Client: The target is a PTS EIIA type-4 domain-containing protein from Erysipelotrichales.

Target sequence: MKAILLVTHSTMCEGVKASCEMIIGQKENLYTCSLTEEGVDNFRVHLAAIIEKLEKEYKEVIIVTDIPNATPYNECYRYILSHKDSHLCLISGMNLAMVIELGMMSSLDMEMKQLVDQVIETGKISICSL

Starting binder: QHNLEKILALLKKQSPDGVHIFDQIQFLANIKALKYKKAKKEAKGDKEKDKKALEELKEKFKSNVKAILKEYKVNFSEEELEILFQEFFKKFDQ

Co-folded model of the target and the binder:
């Protein structure tokens, strides 16, 4: 089983988790970490702590951020660069379809690269207009 | 349609998560249908590419559904699975 960590500005990650669990049921491997008004230094400490915890409990952790190159993304990328032994994957551009598919597939015996590529395609294909 | 109601009823009979299982299967079918629509457009009328893409997505859908049912310890007969697959495959035609 893989861990899923949603990392966003404010409560977006909490809302996406709630919406996901409304559809697929509660997921014990689905976690959140919010950048709050407390600032980047506190966020960095909390982010590192939750990633370390998840790496001990799970062999693989998939991190999903709200938008690329913003603080949540950059701090996750910073962590990955400084911890080269970690089994982390970083995805950005979060939407609900991506998180639903991650939640459904995270318990399967699927390679992380294969799962991540599939989830990215699902996120892209779910964006449509009539 | 009676088949969707039968599928949901069978899921609810075998699992307290039956509605969530149904919603997961529906989500998969919807996403696979969108992927097929894109693949069909990219095939540009090439019937062999279209057929291959459709067959691949149907097989992936079947595999994913079986994995979900196994995870929730839901046991469908071969007949019940076939009814489920044919019902959700209708989404691939649109």

Consultant: The structures and effects discussed here are a model's predictions, plausible but unverified by measurement.

Client: What does F27R do? The binder's F27, on helix 2, packs against the target's A97, I100, E101 and M104.

Consultant: Predicted binding is far weaker, with no reliable placement of the binder. Arginine probably brings charge into a largely nonpolar patch that suits a flat ring.

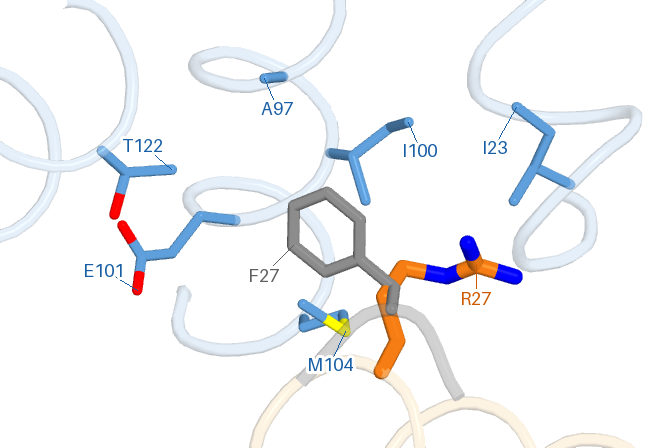
F27R near the target's A97, I100, E101 and M104, with the old side chain gray, the new one orange and target residues blue. The close-ups each come from a single predicted structure, whose polar contacts are dashed; only those that persist from model to model count as bonds in the text.

Client: And Q24N? The binder's Q24 lies against the target's I24 and M104, hydrogen-bonding to the backbone of that I24.

Consultant: It ranks far worse, and the binding mode becomes uncertain. Asparagine keeps the amide but is a carbon shorter, so it may lack the reach.

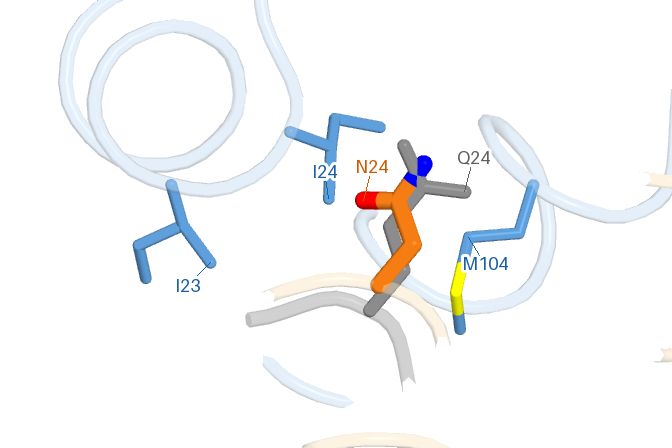
Q24N beside the target's I23, I24 and M104.

Client: What about Q24F, putting a ring against those same target residues?

Consultant: That is expected to reduce affinity sharply, and no dependable pose emerges. A rigid ring may not fit where a slender chain does.

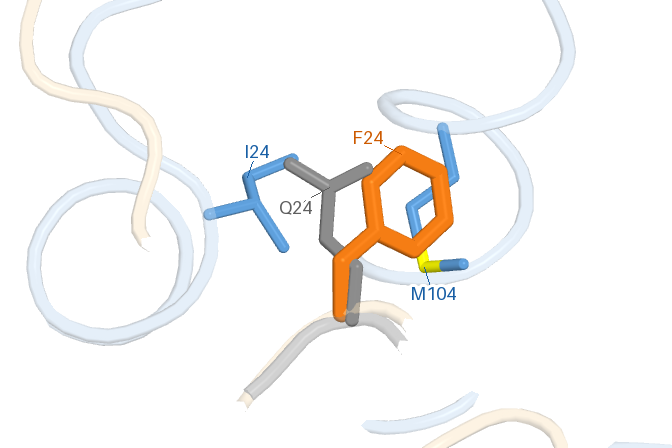
Q24F laid onto the template's pose, by the target's I24 and M104.

Client: How does F27V fare, replacing the ring that covers the target's A97, I100, E101 and M104?

Consultant: Predicted affinity is much lower, without a convincing complex. Valine is hydrophobic but probably too small to span the patch.

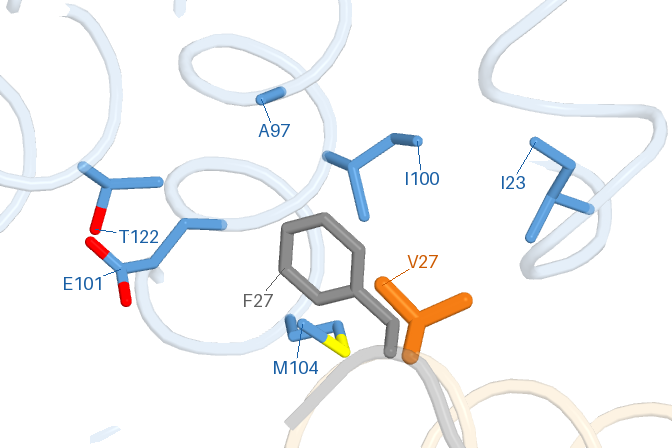
F27V with the target's A97, I100, E101 and M104.

Client: Next is I31L. The binder's I31, further along helix 2, rests on the target's T122.

Consultant: It ranks worse, and its placement is unreliable. These residues are isomers, so the branch position may matter, though the contacts cannot show how.

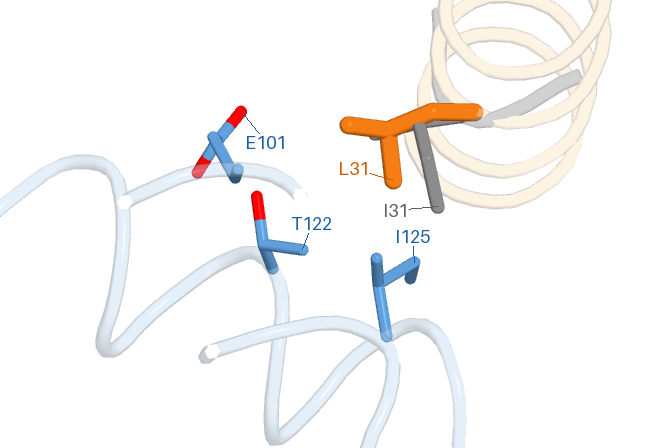
I31L near the target's E101, T122 and I125.

Client: What about H20L+Y72F? The binder's H20 packs on the target's I24 and G25 and hydrogen-bonds to its I23 backbone. Y72, on binder helix 3, grazes the target's I24 and K27.

Consultant: The pair is expected to hurt greatly, leaving no trustworthy pose. Both mutations remove hydrogen-bonding groups, but neither can be blamed individually.

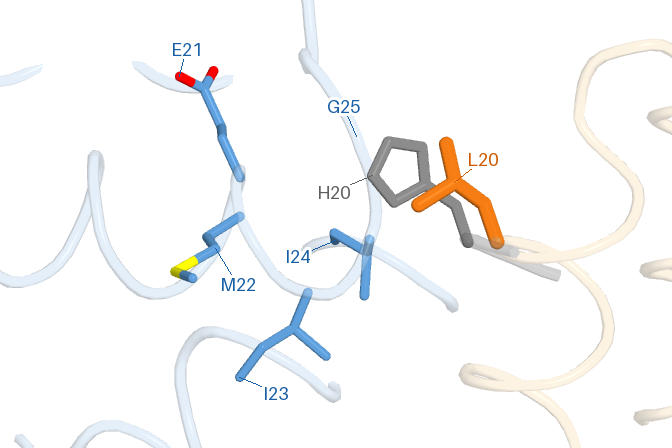
H20L by the target's I23, I24 and G25.

Client: And L4R+Q24M? L4, on binder helix 1, makes no lasting target contact, while Q24 has its backbone hydrogen bond and packing on the target's I24 and M104.

Consultant: Predicted binding is stronger, and this candidate becomes the template. M24 keeps the packing without the hydrogen bond, and R4 has no steady contact either. Methionine plausibly suits these nonpolar neighbours while staying long and flexible, but its effect is not separated from that of L4R.

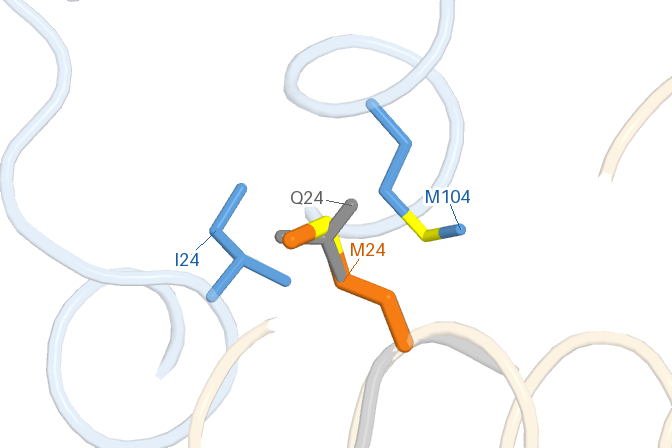
Q24M against the target's I24 and M104.

Client: What does H20Y do to the binder's hold on the target's I23 backbone, I24 and G25?

Consultant: It is expected to reduce affinity. Y20 still packs on the target's I24 and G25 but loses the hydrogen bond, perhaps because its hydroxyl cannot sit where histidine's nitrogen does.

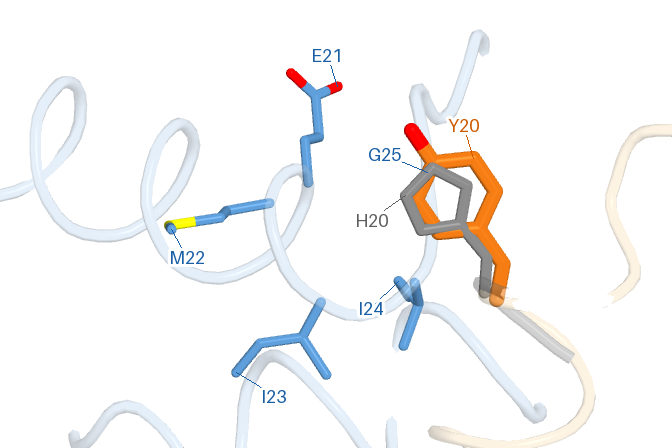
H20Y beside the target's I23, I24 and G25.

Client: How about N64D? The binder's N64, on helix 3, touches the target's M105.

Consultant: Predicted affinity is higher, so D64 joins the template. It still touches M105, while the binder's K35 gains packing and a salt bridge with the target's E121. That pairing may contribute, though the contacts leave unexplained how D64 promotes it.

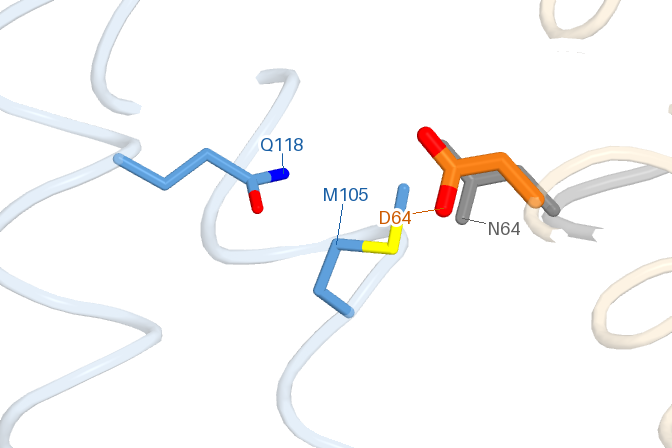
N64D near the target's M105 and Q118.

Client: Then comes M24W+I31L. The binder's M24 lies on the target's I24 and M104, and I31 on its T122.

Consultant: This candidate ranks far worse, with no credible pose. Tryptophan may be too bulky, echoing phenylalanine here, but I31L also ranks worse alone, so their shares are unclear.

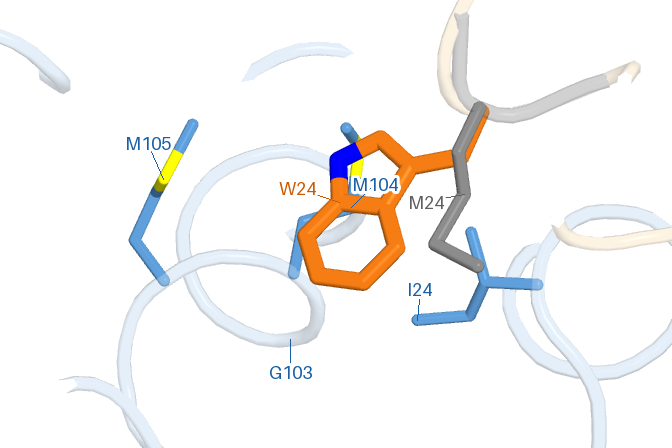
M24W laid onto the template's pose, near the target's I24, M104 and M105.

Client: And L34Y+Y72H? The binder's L34 packs on the target's I125, and Y72 brushes its I24 and K27.

Consultant: Predicted binding is much weaker, and the binder cannot be placed with confidence. Tyrosine might crowd I125, or histidine might fall short of the target's K27; the pair cannot tell us which.

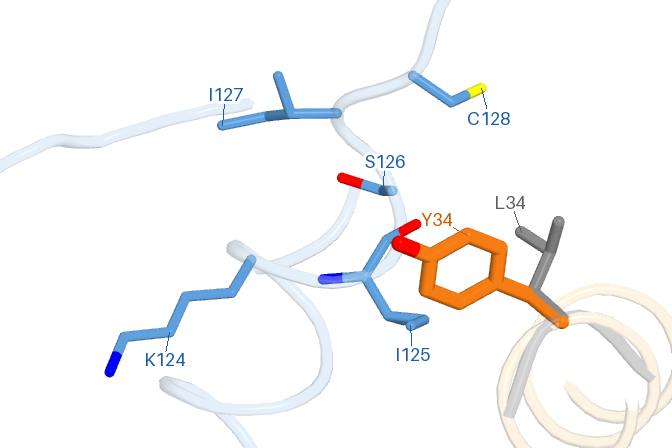
L34Y laid onto the template's pose, by the target's K124, I125 and S126.

Client: What about H20Y on the current template, where H20 still bonds to the target's I23 backbone and touches its I24 and G25?

Consultant: As before, it ranks worse. The packing survives and the hydrogen bond does not, again suggesting that a larger ring is a poor substitute.

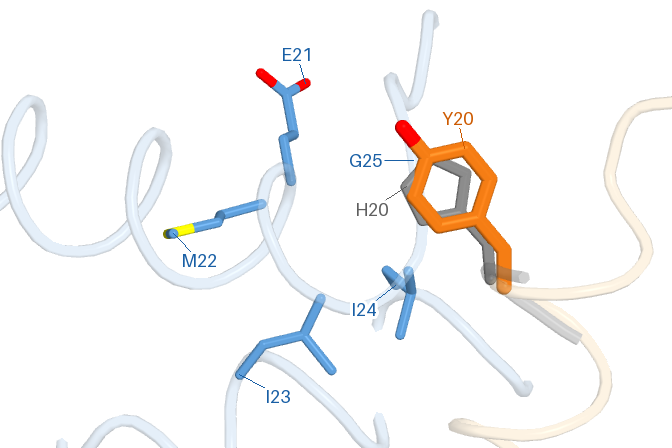
H20Y with the target's I23, I24 and G25.

Client: What happens with D23N? The binder's D23, on helix 2, only skims the target's I23.

Consultant: It is expected to enhance affinity and is carried into the template. N23 packs on the target's I23 and hydrogen-bonds to its backbone, while the binder's H20 gives up its own bond there. Unlike aspartate, asparagine can donate to a backbone carbonyl, which probably lets it take over that role.

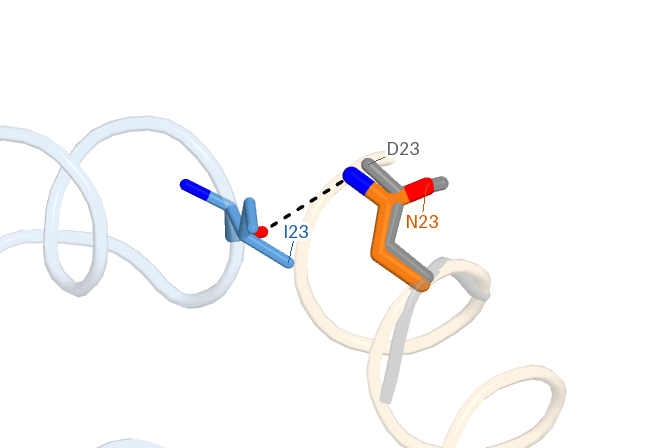
D23N beside the target's I23.

Client: And M24K, where the binder's methionine meets the target's I24 and M104?

Consultant: Predicted affinity is lower. K24 keeps that packing, but the binder's D64 loses contact with the target's M105. Lysine has the slender shape, yet its charge is probably unwelcome among nonpolar neighbours.

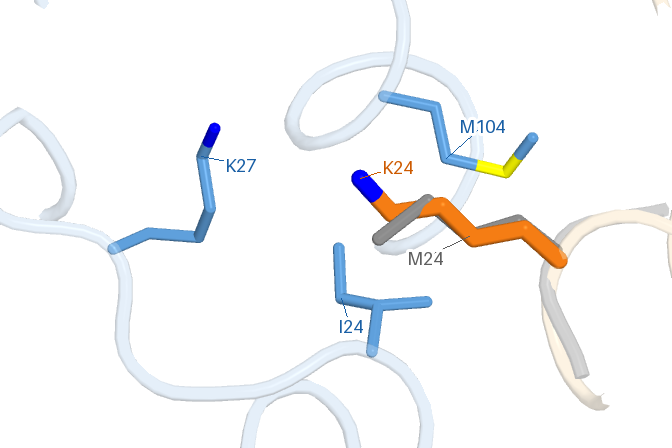
M24K near the target's I24, K27 and M104.

Client: How does F27Y+D64L do? The binder's F27 covers the target's A97, I100, E101 and M104, and D64 touches its M105.

Consultant: Together they are expected to hurt. Y27 keeps the packing and adds a hydrogen bond to the target's A97 backbone, and L64 still touches M105. Burying a hydroxyl or losing the aspartate could be the cost, but neither is isolated.

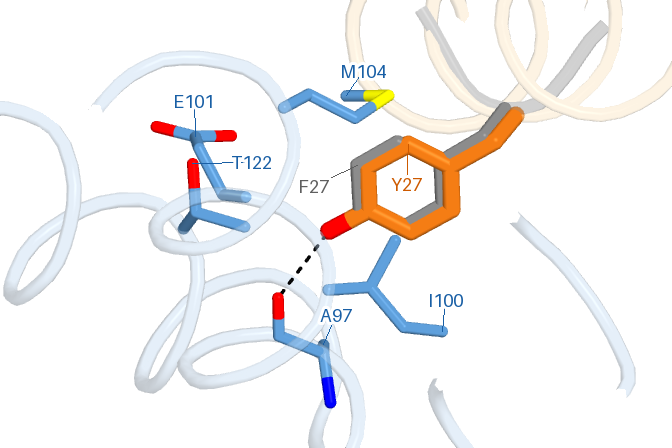
F27Y against the target's A97, I100, E101 and M104.

Client: What about F27L, on that same patch of the target?

Consultant: Predicted binding is weaker. L27 retains only the target's I100, although the binder's L28 gains contact with the target's M105. Leucine apparently lacks the breadth of the ring.

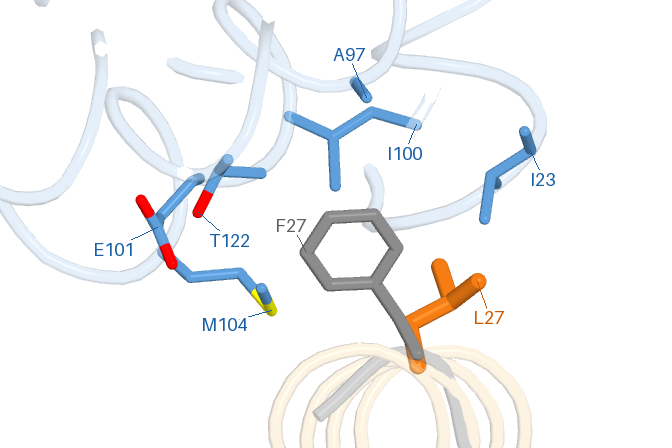
F27L with the target's A97, I100, E101 and M104.

Client: And E71I? In the template, E71 on binder helix 3 makes only glancing contact with the target's S107 and L108.

Consultant: It ranks about the same, so the template keeps E71. I71 packs on the target's L108, but this contact is probably too peripheral to matter much.

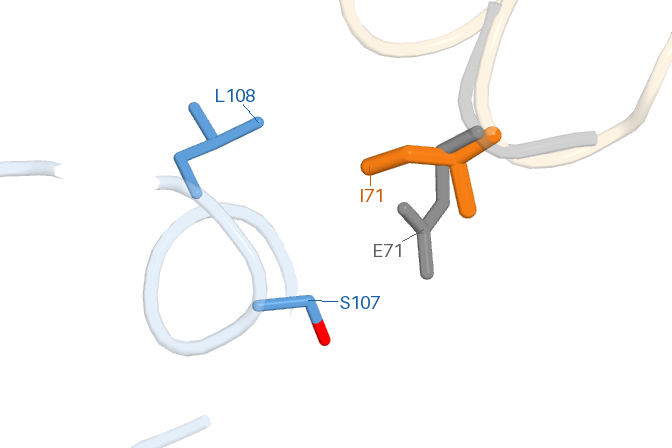
E71I by the target's S107 and L108.

Client: Which design is best overall?

Consultant: The one carrying L4R+D23N+Q24M+N64D, which ranks far better than the start and has a confidently predicted interface.

Final binder: QHNREKILALLKKQSPDGVHIFNMIQFLANIKALKYKKAKKEAKGDKEKDKKALEELKEKFKSDVKAILKEYKVNFSEEELEILFQEFFKKFDQ

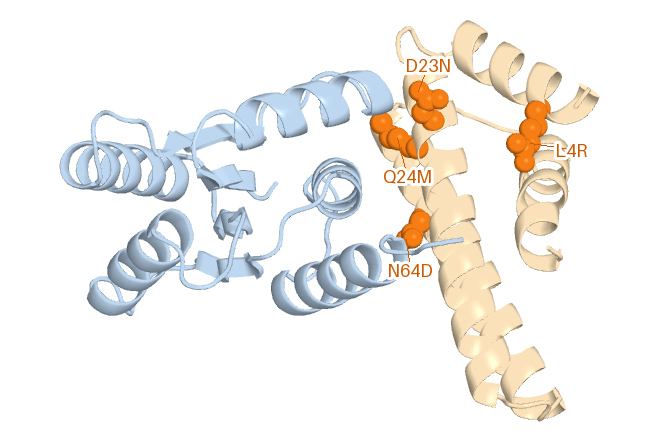
The final complex, with the target pale blue, the binder pale orange and side chains that differ from the start as orange spheres.

Client: So what does this target want from a binder?

Consultant: The predictions favor a largely hydrophobic face on binder helix 2. They prefer phenylalanine at 27, spanning the target's A97, I100, E101 and M104, and a long, flexible, uncharged residue such as methionine at 24, against the target's I24 and M104. The binder's L28 also meets M104, and I31 fits the target's T122.

Around that core, they favor histidine at binder position 20, asparagine at 23 for the target's I23 backbone, and aspartate at 64 beside the target's M105. In the best design, the binder's K35 pairs with the target's E121 and hydrogen-bonds to T122, K38 rests on the target's I125, and Y72 hydrogen-bonds to the target's K27, though none is tested alone. Binder position 71 appears tolerant.

The predictions argue against positive charge at binder positions 24 and 27, short or aromatic side chains at 24, smaller ones at 27, tyrosine at 20 and leucine at 31.